Target, an Acinetobacter DUF2750 domain-containing protein: MLILGKLKNNHTFWNVDYMEVTLDQVRSVFEDVRQNRMTREEASVWAFSVISASDNDSLTLIPNEKKDKVWKGIEFLGGIDLIGIPDGYLFNEEDIIIAMTELI

Starting binder, a nanobody (VHH): QVQLVESGGGMVQPGGSLRLSCAASGFTFSPPFISWVRRAPGKGPEWVSTIYGRSSWTSYADSVKGRFTISRDNAKNTLYLQMNSLKPEDTALYYCATKTYPGGSSFDHWGQGTQVTVSS

Computed backbone of the complex, before any changes:
Amino acid sequence: MLILGKLKNNHTFWNVDYMEVTLDQVRSVFEDVRQNRMTREEASVWAFSVISASDNDSLTLIPNEKKDKVWKGIEFLGGIDLIGIPDGYLFNEEDIIIAMTELI
Amino acid sequence: QVQLVESGGGMVQPGGSLRLSCAASGFTFSPPFISWVRRAPGKGPEWVSTIYGRSSWTSYADSVKGRFTISRDNAKNTLYLQMNSLKPEDTALYYCATKTYPGGSSFDHWGQGTQVTVSS
């Protein structure tokens, strides 16, 4: 469905979609990364699409009373693919588990 | 264009303190996070700390936990790293860095760095 919402116009560099993002969806992305069903790079791409929707006032976080937790998860996922020195990703498996516990 | 400018480095005795600043400008949208990364002589980059944009959640490398504190001043668009109980091992060029593009796996904007030297 082509969506040009009544709150946005078509002068952006991308199509404006109204996004709803739930806490359960964020938790599922964390788990998909942990279980190798989704790469960290894919999770980061998704997180930046949510950030872009927020920047364009086209984002709803659900439930509203947990919107801060939803957003914390999105911000973490944006950087989940960063490479640390000397080896591998910046955030290891334990760091991801801590983020799930503390943020979402 | 996008700029990150570090300041506040210097020479200090072991056990001393310094506060680093990172002034950010030129971003169309605020980055979701900004990190401090350091490079010691003869070594590759080592992540130190990250502060997240809206949430202000913070994370630290084990080597600096309890001694370093990252913070931000949104009015000045400036990020700080308070470094206490400094050790010779903390001697390094300190950068602030961020990622603004998806999927790159690397920080894509870096400052020029500010030197911290801890020696007697």
């Amino acid at each position: 469905m082509l969506i040009l919402g009544k709150l946005k116009n078509n002068h952006t560099f991308w199509n404006v979609d109204y996004m709803e993002v739930t806490l359960d969806q964020v938790r599922s992305v964390f788990e998909d990364v942990r279980q190798n069903r989704m790469t960290r790079e894919e999770a980061s791409v998704w997180a930046f699409s949510v950030i872009s929707a927020s920047d364009n006032d086209s984002l709803t976080l659900i439930p509203n009373e947990k919107k801060d937790k939803v957003w914390k998860g999105i911000e973490f996922l944006g950087g989940i693919d960063l490479i640390g020195i000397p080896d591998g990703y910046l955030f290891n498996e334990e760091d991801i588990i801590i983020a799930m516990t503390e943020l979402i | 264009q996008v700029q990150l400018v570090e300041s506040g480095g210097g020479m200090v005795q072991p056990g001393g303190s310094l506060r680093l600043s990172c002034a950010a400008s030129g971003f169309t949208f605020s980055p979701p996070f900004i990190s401090w990364v350091r490079r010691a002589p003869g070594k590759g980059p080592e992540w130190v700390s990250t502060i997240y944009g809206r949430s202000s959640w913070t994370s630290y490398a084990d080597s600096v936990k309890g001694r370093f504190t990252i913070s931000r001043d949104n009015a000045k668009n400036t990020l700080y790293l308070q470094m206490n109980s400094l050790k010779p091992e903390d001697t390094a060029l300190y950068y602030c860095a961020t990622k603004t593009y998806p999927g790159g796996s690397s920080f894509d904007h870096w400052g020029q760095g500010t030197q911290v030297t801890v020696s007697s």

Numbering is sequential along each chain, with no antibody scheme. All structures and changes in binding were computed, and none was measured.

The site spanned target helices and adjoining loop residues. The binder's CDR1 lay against target F48, I51, D55, G78, G79 and L82, while CDR2 gathered around target E75. CDR3 reached from target E41, S44, V45 and F48 to the loop at D81–I83, and framework W47 rested on target L90.

## Trial 1: T100L

The T100L variant was predicted to bind the target better, and became the running best. Both side chains at this CDR3 position only grazed target F48. Binder S105 gained a hydrogen bond to target D81, while binder K99 lost its hydrogen bonds to target S44 and G78, so any benefit was probably indirect.

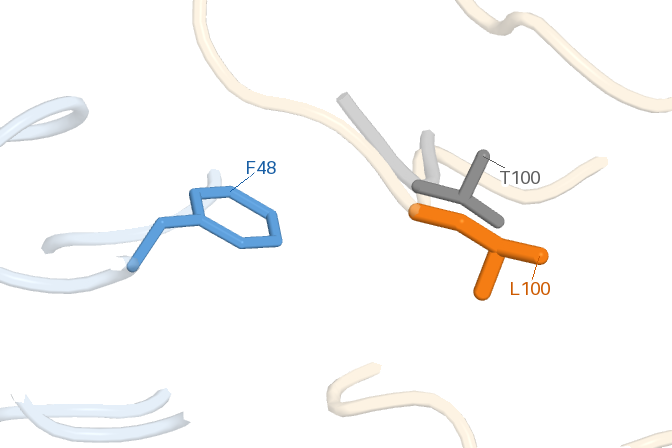
T100L beside target F48, with the old side chain gray, the new one orange and the target blue. In every panel, a dashed line is a polar contact in that particular model; the text counts only contacts that most of the models share.

## Trial 2: R54K/L100M

The R54K/L100M variant was expected to lose affinity, and was dropped. In CDR2, lysine lacked the backbone hydrogen bond that R54 had made to target E75. Methionine skimmed target F48 as leucine had, and binder S105 lost contacts with target D81. Neither replacement could be blamed alone.

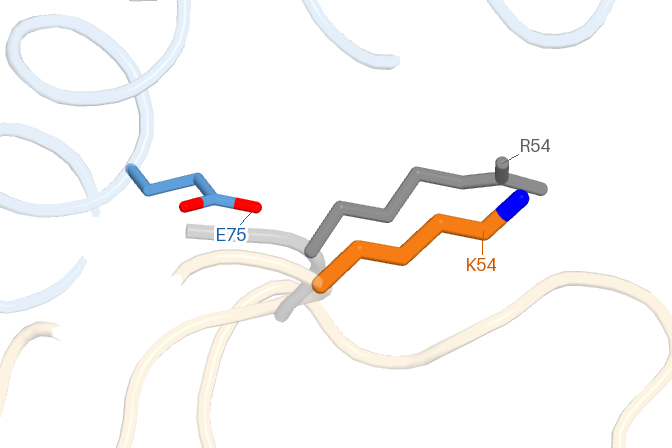
R54K beside target E75.

## Trial 3: G53L/K99R/S105G

The short version for G53L/K99R/S105G: better predicted binding, and a new running best. Where K99 had only leaned on target L82, R99 also lay against F48, hydrogen-bonded to the G78 backbone and formed a salt bridge with D81. Arginine's broad, charged tip can serve several partners at once.

G105 gave up serine's side-chain contacts but bonded through its backbone to target D81 and I83. L53, like glycine, hardly met target E75, and binder P102 and G103 picked up target S44. The credit belonged to the combination.

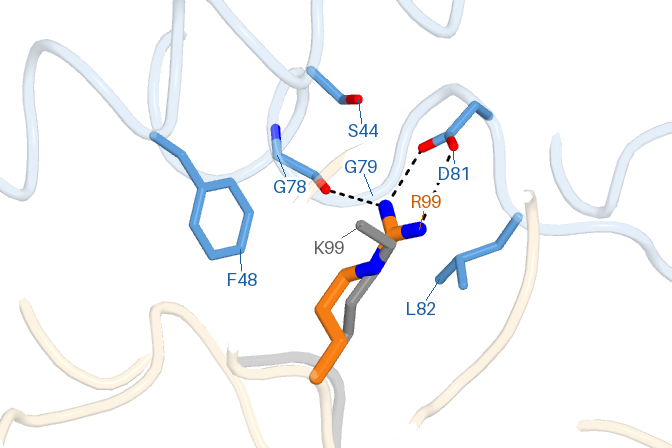
K99R among target F48, G78, D81 and L82.

## Trial 4: R99V/L100T

With R99V/L100T in this binder, predicted binding stayed about level, and the running best stood. Valine kept contact with target F48 but lost G78, D81 and L82, while position 100 remained peripheral. New contacts from binder S30 to target D55 and binder P32 to target E75 may have compensated. The salt bridge at 99 was apparently not indispensable.

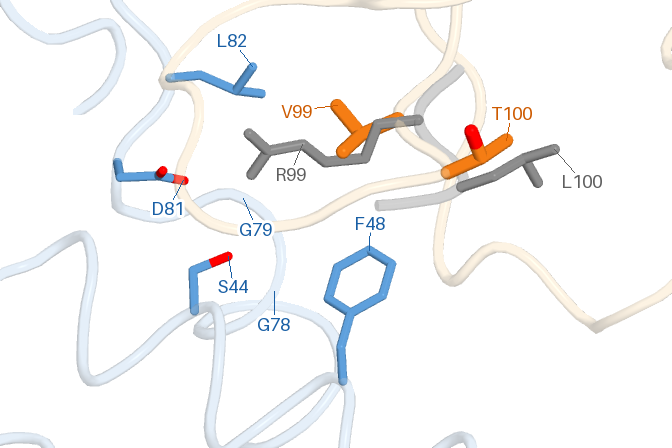
R99V/L100T near target F48, G78, D81 and L82.

## Trial 5: P102V/G105T

According to the prediction, P102V/G105T bound worse than the running best, and it was not kept. Valine retained proline's contacts with target V45 and F48 but not S44, which also lost its bond to binder G103. Threonine added packing against target I83 but lost the backbone bond to D81. Replacing rigid proline and flexible glycine may have reshaped CDR3.

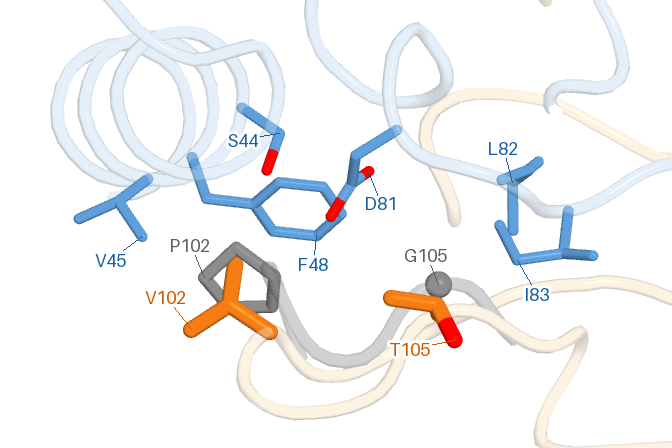
P102V/G105T near target S44, V45, F48, D81 and I83.

## Trial 6: Y52L

The Y52L variant was predicted to bind worse, and tyrosine stayed. Leucine preserved this CDR2 position's contact with target E75 and added F76, while binder R54 gained a salt bridge to E75. These contacts did not explain the decline.

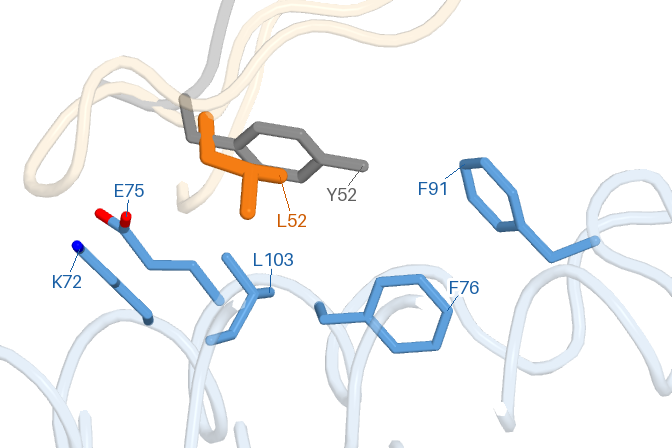
Y52L near target E75 and F76.

## Trial 7: R54K

The R54K variant was expected to lose a great deal of affinity, and was discarded. Lysine still lay against target W71 and kept the backbone bond to E75. It lost the packing on E75, however, and traded the salt bridge with target D55 for a hydrogen bond to target S54. Arginine's reach and flat tip seemed to matter beyond its charge.

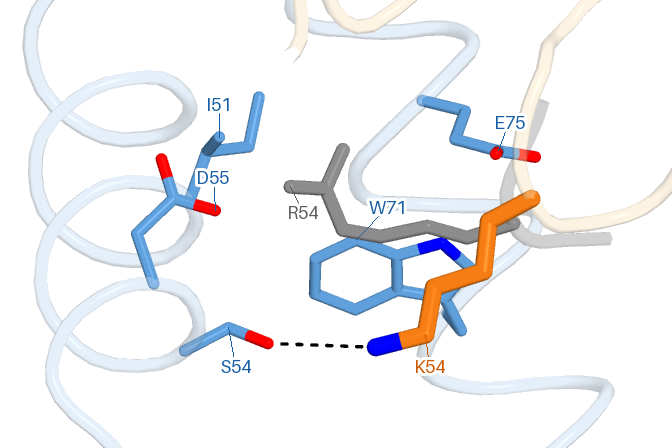
R54K among target S54, D55, W71 and E75.

## Trial 8: R54H/S55D/F107I

The short version for R54H/S55D/F107I: far worse predicted binding, so nothing carried forward. Binder R54 and S55 had together engaged target D55, W71, K72 and E75, and F107 in CDR3 had covered target L82. The variant could not be placed reliably, leaving its contacts unknown. An aspartate near target E75 may have been repelled, but that replacement was not isolated.

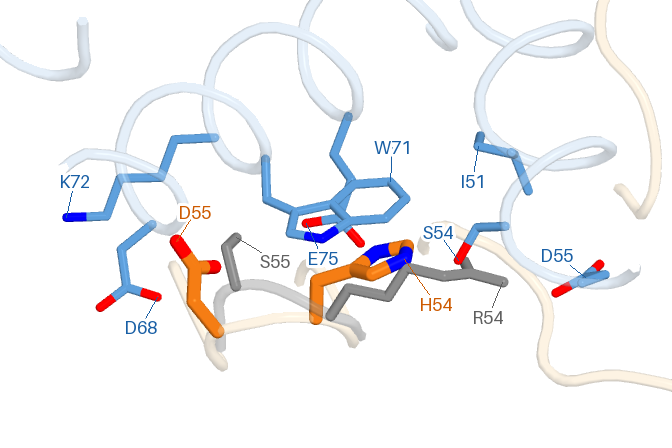
R54H/S55D laid onto the earlier design's pose, near target D55, W71, K72 and E75.

## Trial 9: Y101P/G104L

With Y101P/G104L, predicted binding went down, and both were dropped. Proline lost tyrosine's faint contact with target F48. Glycine had brushed target E41 and D81, and leucine brushed only D81. With so little direct contact involved, a distorted CDR3 backbone was one possible cause.

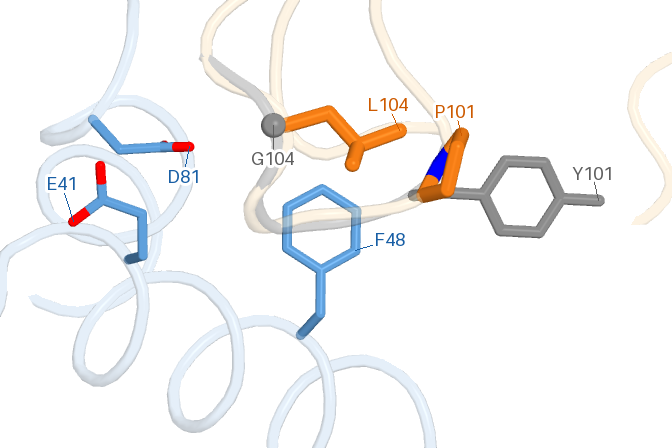
Y101P/G104L near target E41, F48 and D81.

## Trial 10: Y52H

According to the prediction, Y52H bound far worse than the running best, and it was rejected. Histidine sat against target E75 just as tyrosine had, so the contacts offered no explanation. Taken with Y52L, the result suggested a preference for tyrosine's larger aromatic side chain.

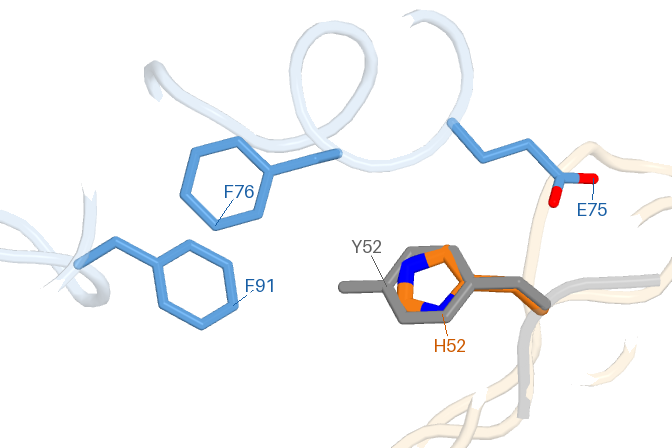
Y52H near target E75, F76 and F91.

## Trial 11: R99Y

The R99Y variant was modelled as binding worse, and arginine stayed. Tyrosine lay across target F48, G79, D81 and L82 and hydrogen-bonded to D81, but lost the salt bridge and the G78 backbone bond. Binder F33, P45 and G103 also lost contacts. Since the valine variant had tolerated losing the same bonds at 99, the ring's bulk may have contributed.

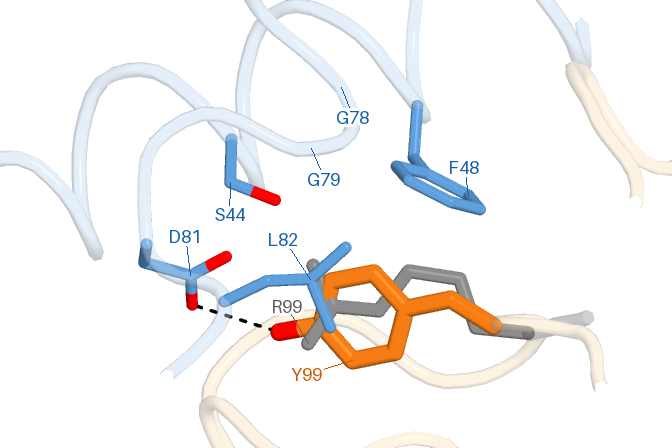
R99Y among target F48, G78, G79, D81 and L82.

## Trial 12: R54Y/R99L/G105I

The R54Y/R99L/G105I variant was expected to lose affinity heavily, and was set aside. It removed the arginines paired with target D55 and D81, and put a branched side chain where glycine had bonded to D81 and I83. No dependable model of the complex emerged to show new contacts.

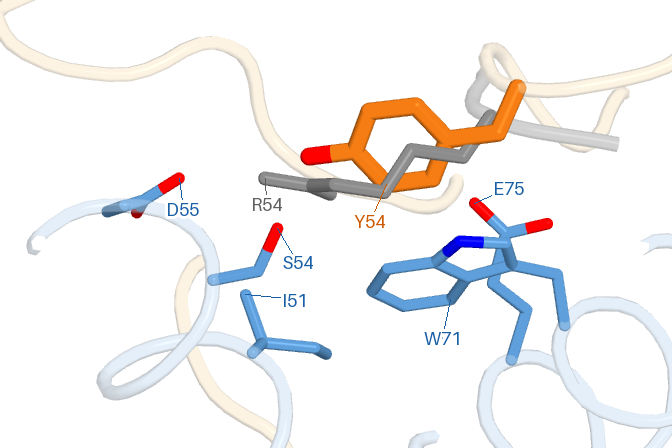
R54Y laid onto the earlier design's pose, near target D55, W71 and E75.

## Trial 13: G104T

The short version for G104T: better predicted binding, making it the running best. Glycine had only skirted target E41 and D81, whereas T104 made a backbone hydrogen bond to D81. Threonine may have steadied CDR3 in a shape suited to that bond, which had not formed with leucine in Y101P/G104L.

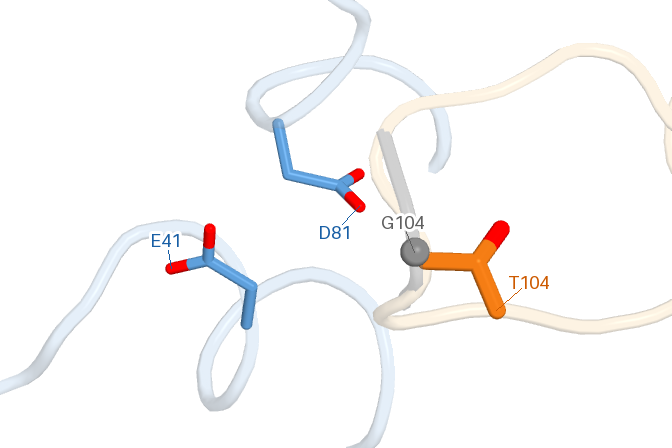
G104T beside target E41 and D81.

## Trial 14: Y101F

With Y101F, predicted binding stayed roughly put, and the replacement was not adopted. Either ring only glanced off target F48, suggesting that the tyrosine hydroxyl added little.

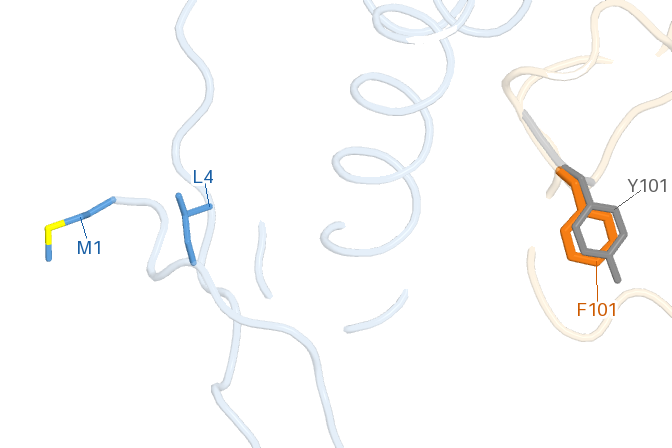
Y101F with target M1 and L4.

## Trial 15: F29M/R99N

According to the prediction, F29M/R99N bound worse than the running best, and it was dropped. In CDR1, methionine kept little of phenylalanine's contact with target D55. The short, neutral asparagine lost the bonds to target G78 and D81 and scarcely reached F48 and L82. The binder also shifted on the target, and either replacement could have been responsible.

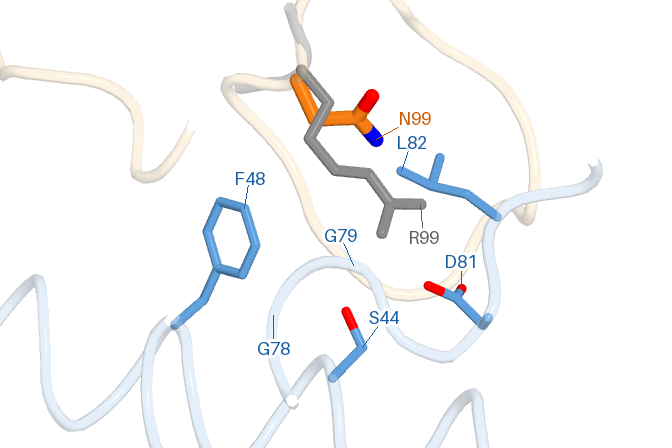
R99N among target F48, G78, D81 and L82.

## Trial 16: W57Y/L100T

The W57Y/L100T variant was predicted to bind better, and became the running best. In CDR2, the smaller tyrosine kept tryptophan's contact with target L103 but left K72. Position 100 returned to its starting threonine, still at the fringe of target F48. The contacts neither explained the gain nor singled out a replacement.

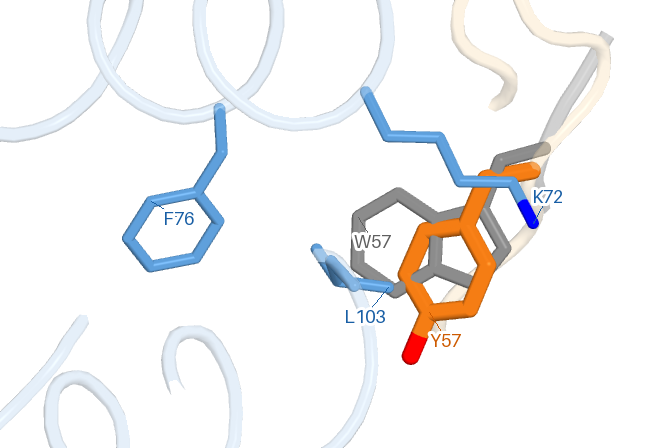
W57Y near target K72, F76 and L103.

## Trial 17: I34M

The I34M variant was expected to lose affinity, and was not kept. Neither side chain touched the target consistently. However, binder F29 left target D55 as binder S30 bonded to it, and binder S55 left target W71. Isoleucine may have supported the shape of CDR1 from behind.

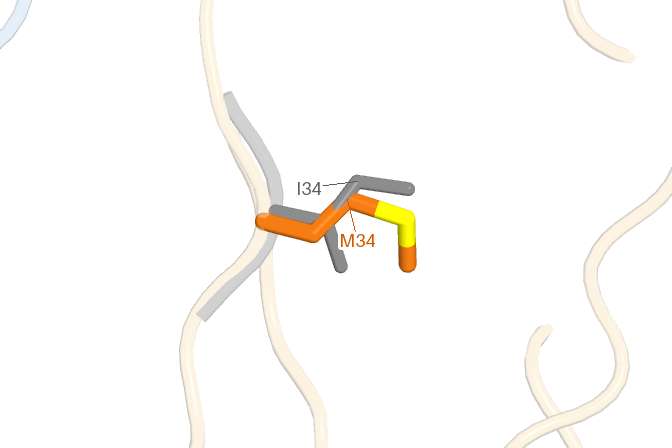
I34M, with no target residue close enough to draw.

## The final design

The best design overall, from trial 16: QVQLVESGGGMVQPGGSLRLSCAASGFTFSPPFISWVRRAPGKGPEWVSTIYLRSSYTSYADSVKGRFTISRDNAKNTLYLQMNSLKPEDTALYYCATRTYPGTGSFDHWGQGTQVTVSS

It carried G53L/W57Y/K99R/G104T/S105G and was predicted to bind far better than the start, with a confidently modelled interface.

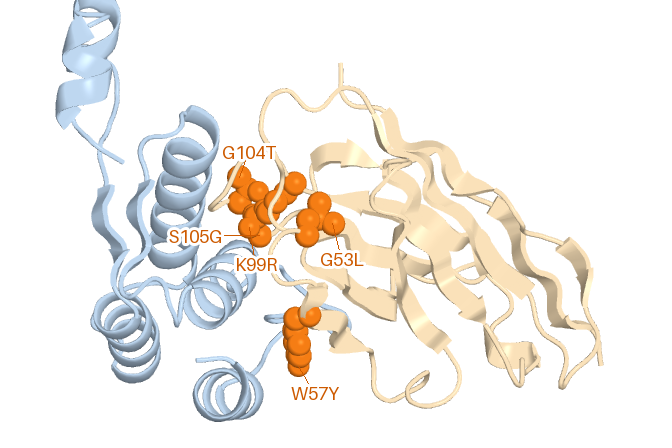
The final complex, with the target pale blue, the binder pale orange and side chains that differ from the start as orange spheres.

## What this target wants

In CDR2, the predictions favored arginine at 54, spanning target D55, W71 and E75, and tyrosine at 52 against E75 and F76. Small, polar S55 hydrogen-bonded to target E75, and Y57, favored together with T100, covered target L103.

In CDR3, they favored arginine at 99, reaching target F48, G78, D81 and L82, although valine with T100 did about as well. Binder P102, G103, T104 and G105 supplied packing on the target's S44–F48 stretch and backbone bonds to S44, D81 and I83. The binder's aromatic F33 and F107 covered target L82, and position 101 accepted tyrosine or phenylalanine.

The predictions argued most strongly against lysine at 54 and histidine at 52 among single replacements, and also against leucine at 52, tyrosine at 99 and methionine at 34. Acid at 55, proline at 101, leucine at 104 and branched side chains at 105 looked unfavorable too, but were seen only in combinations.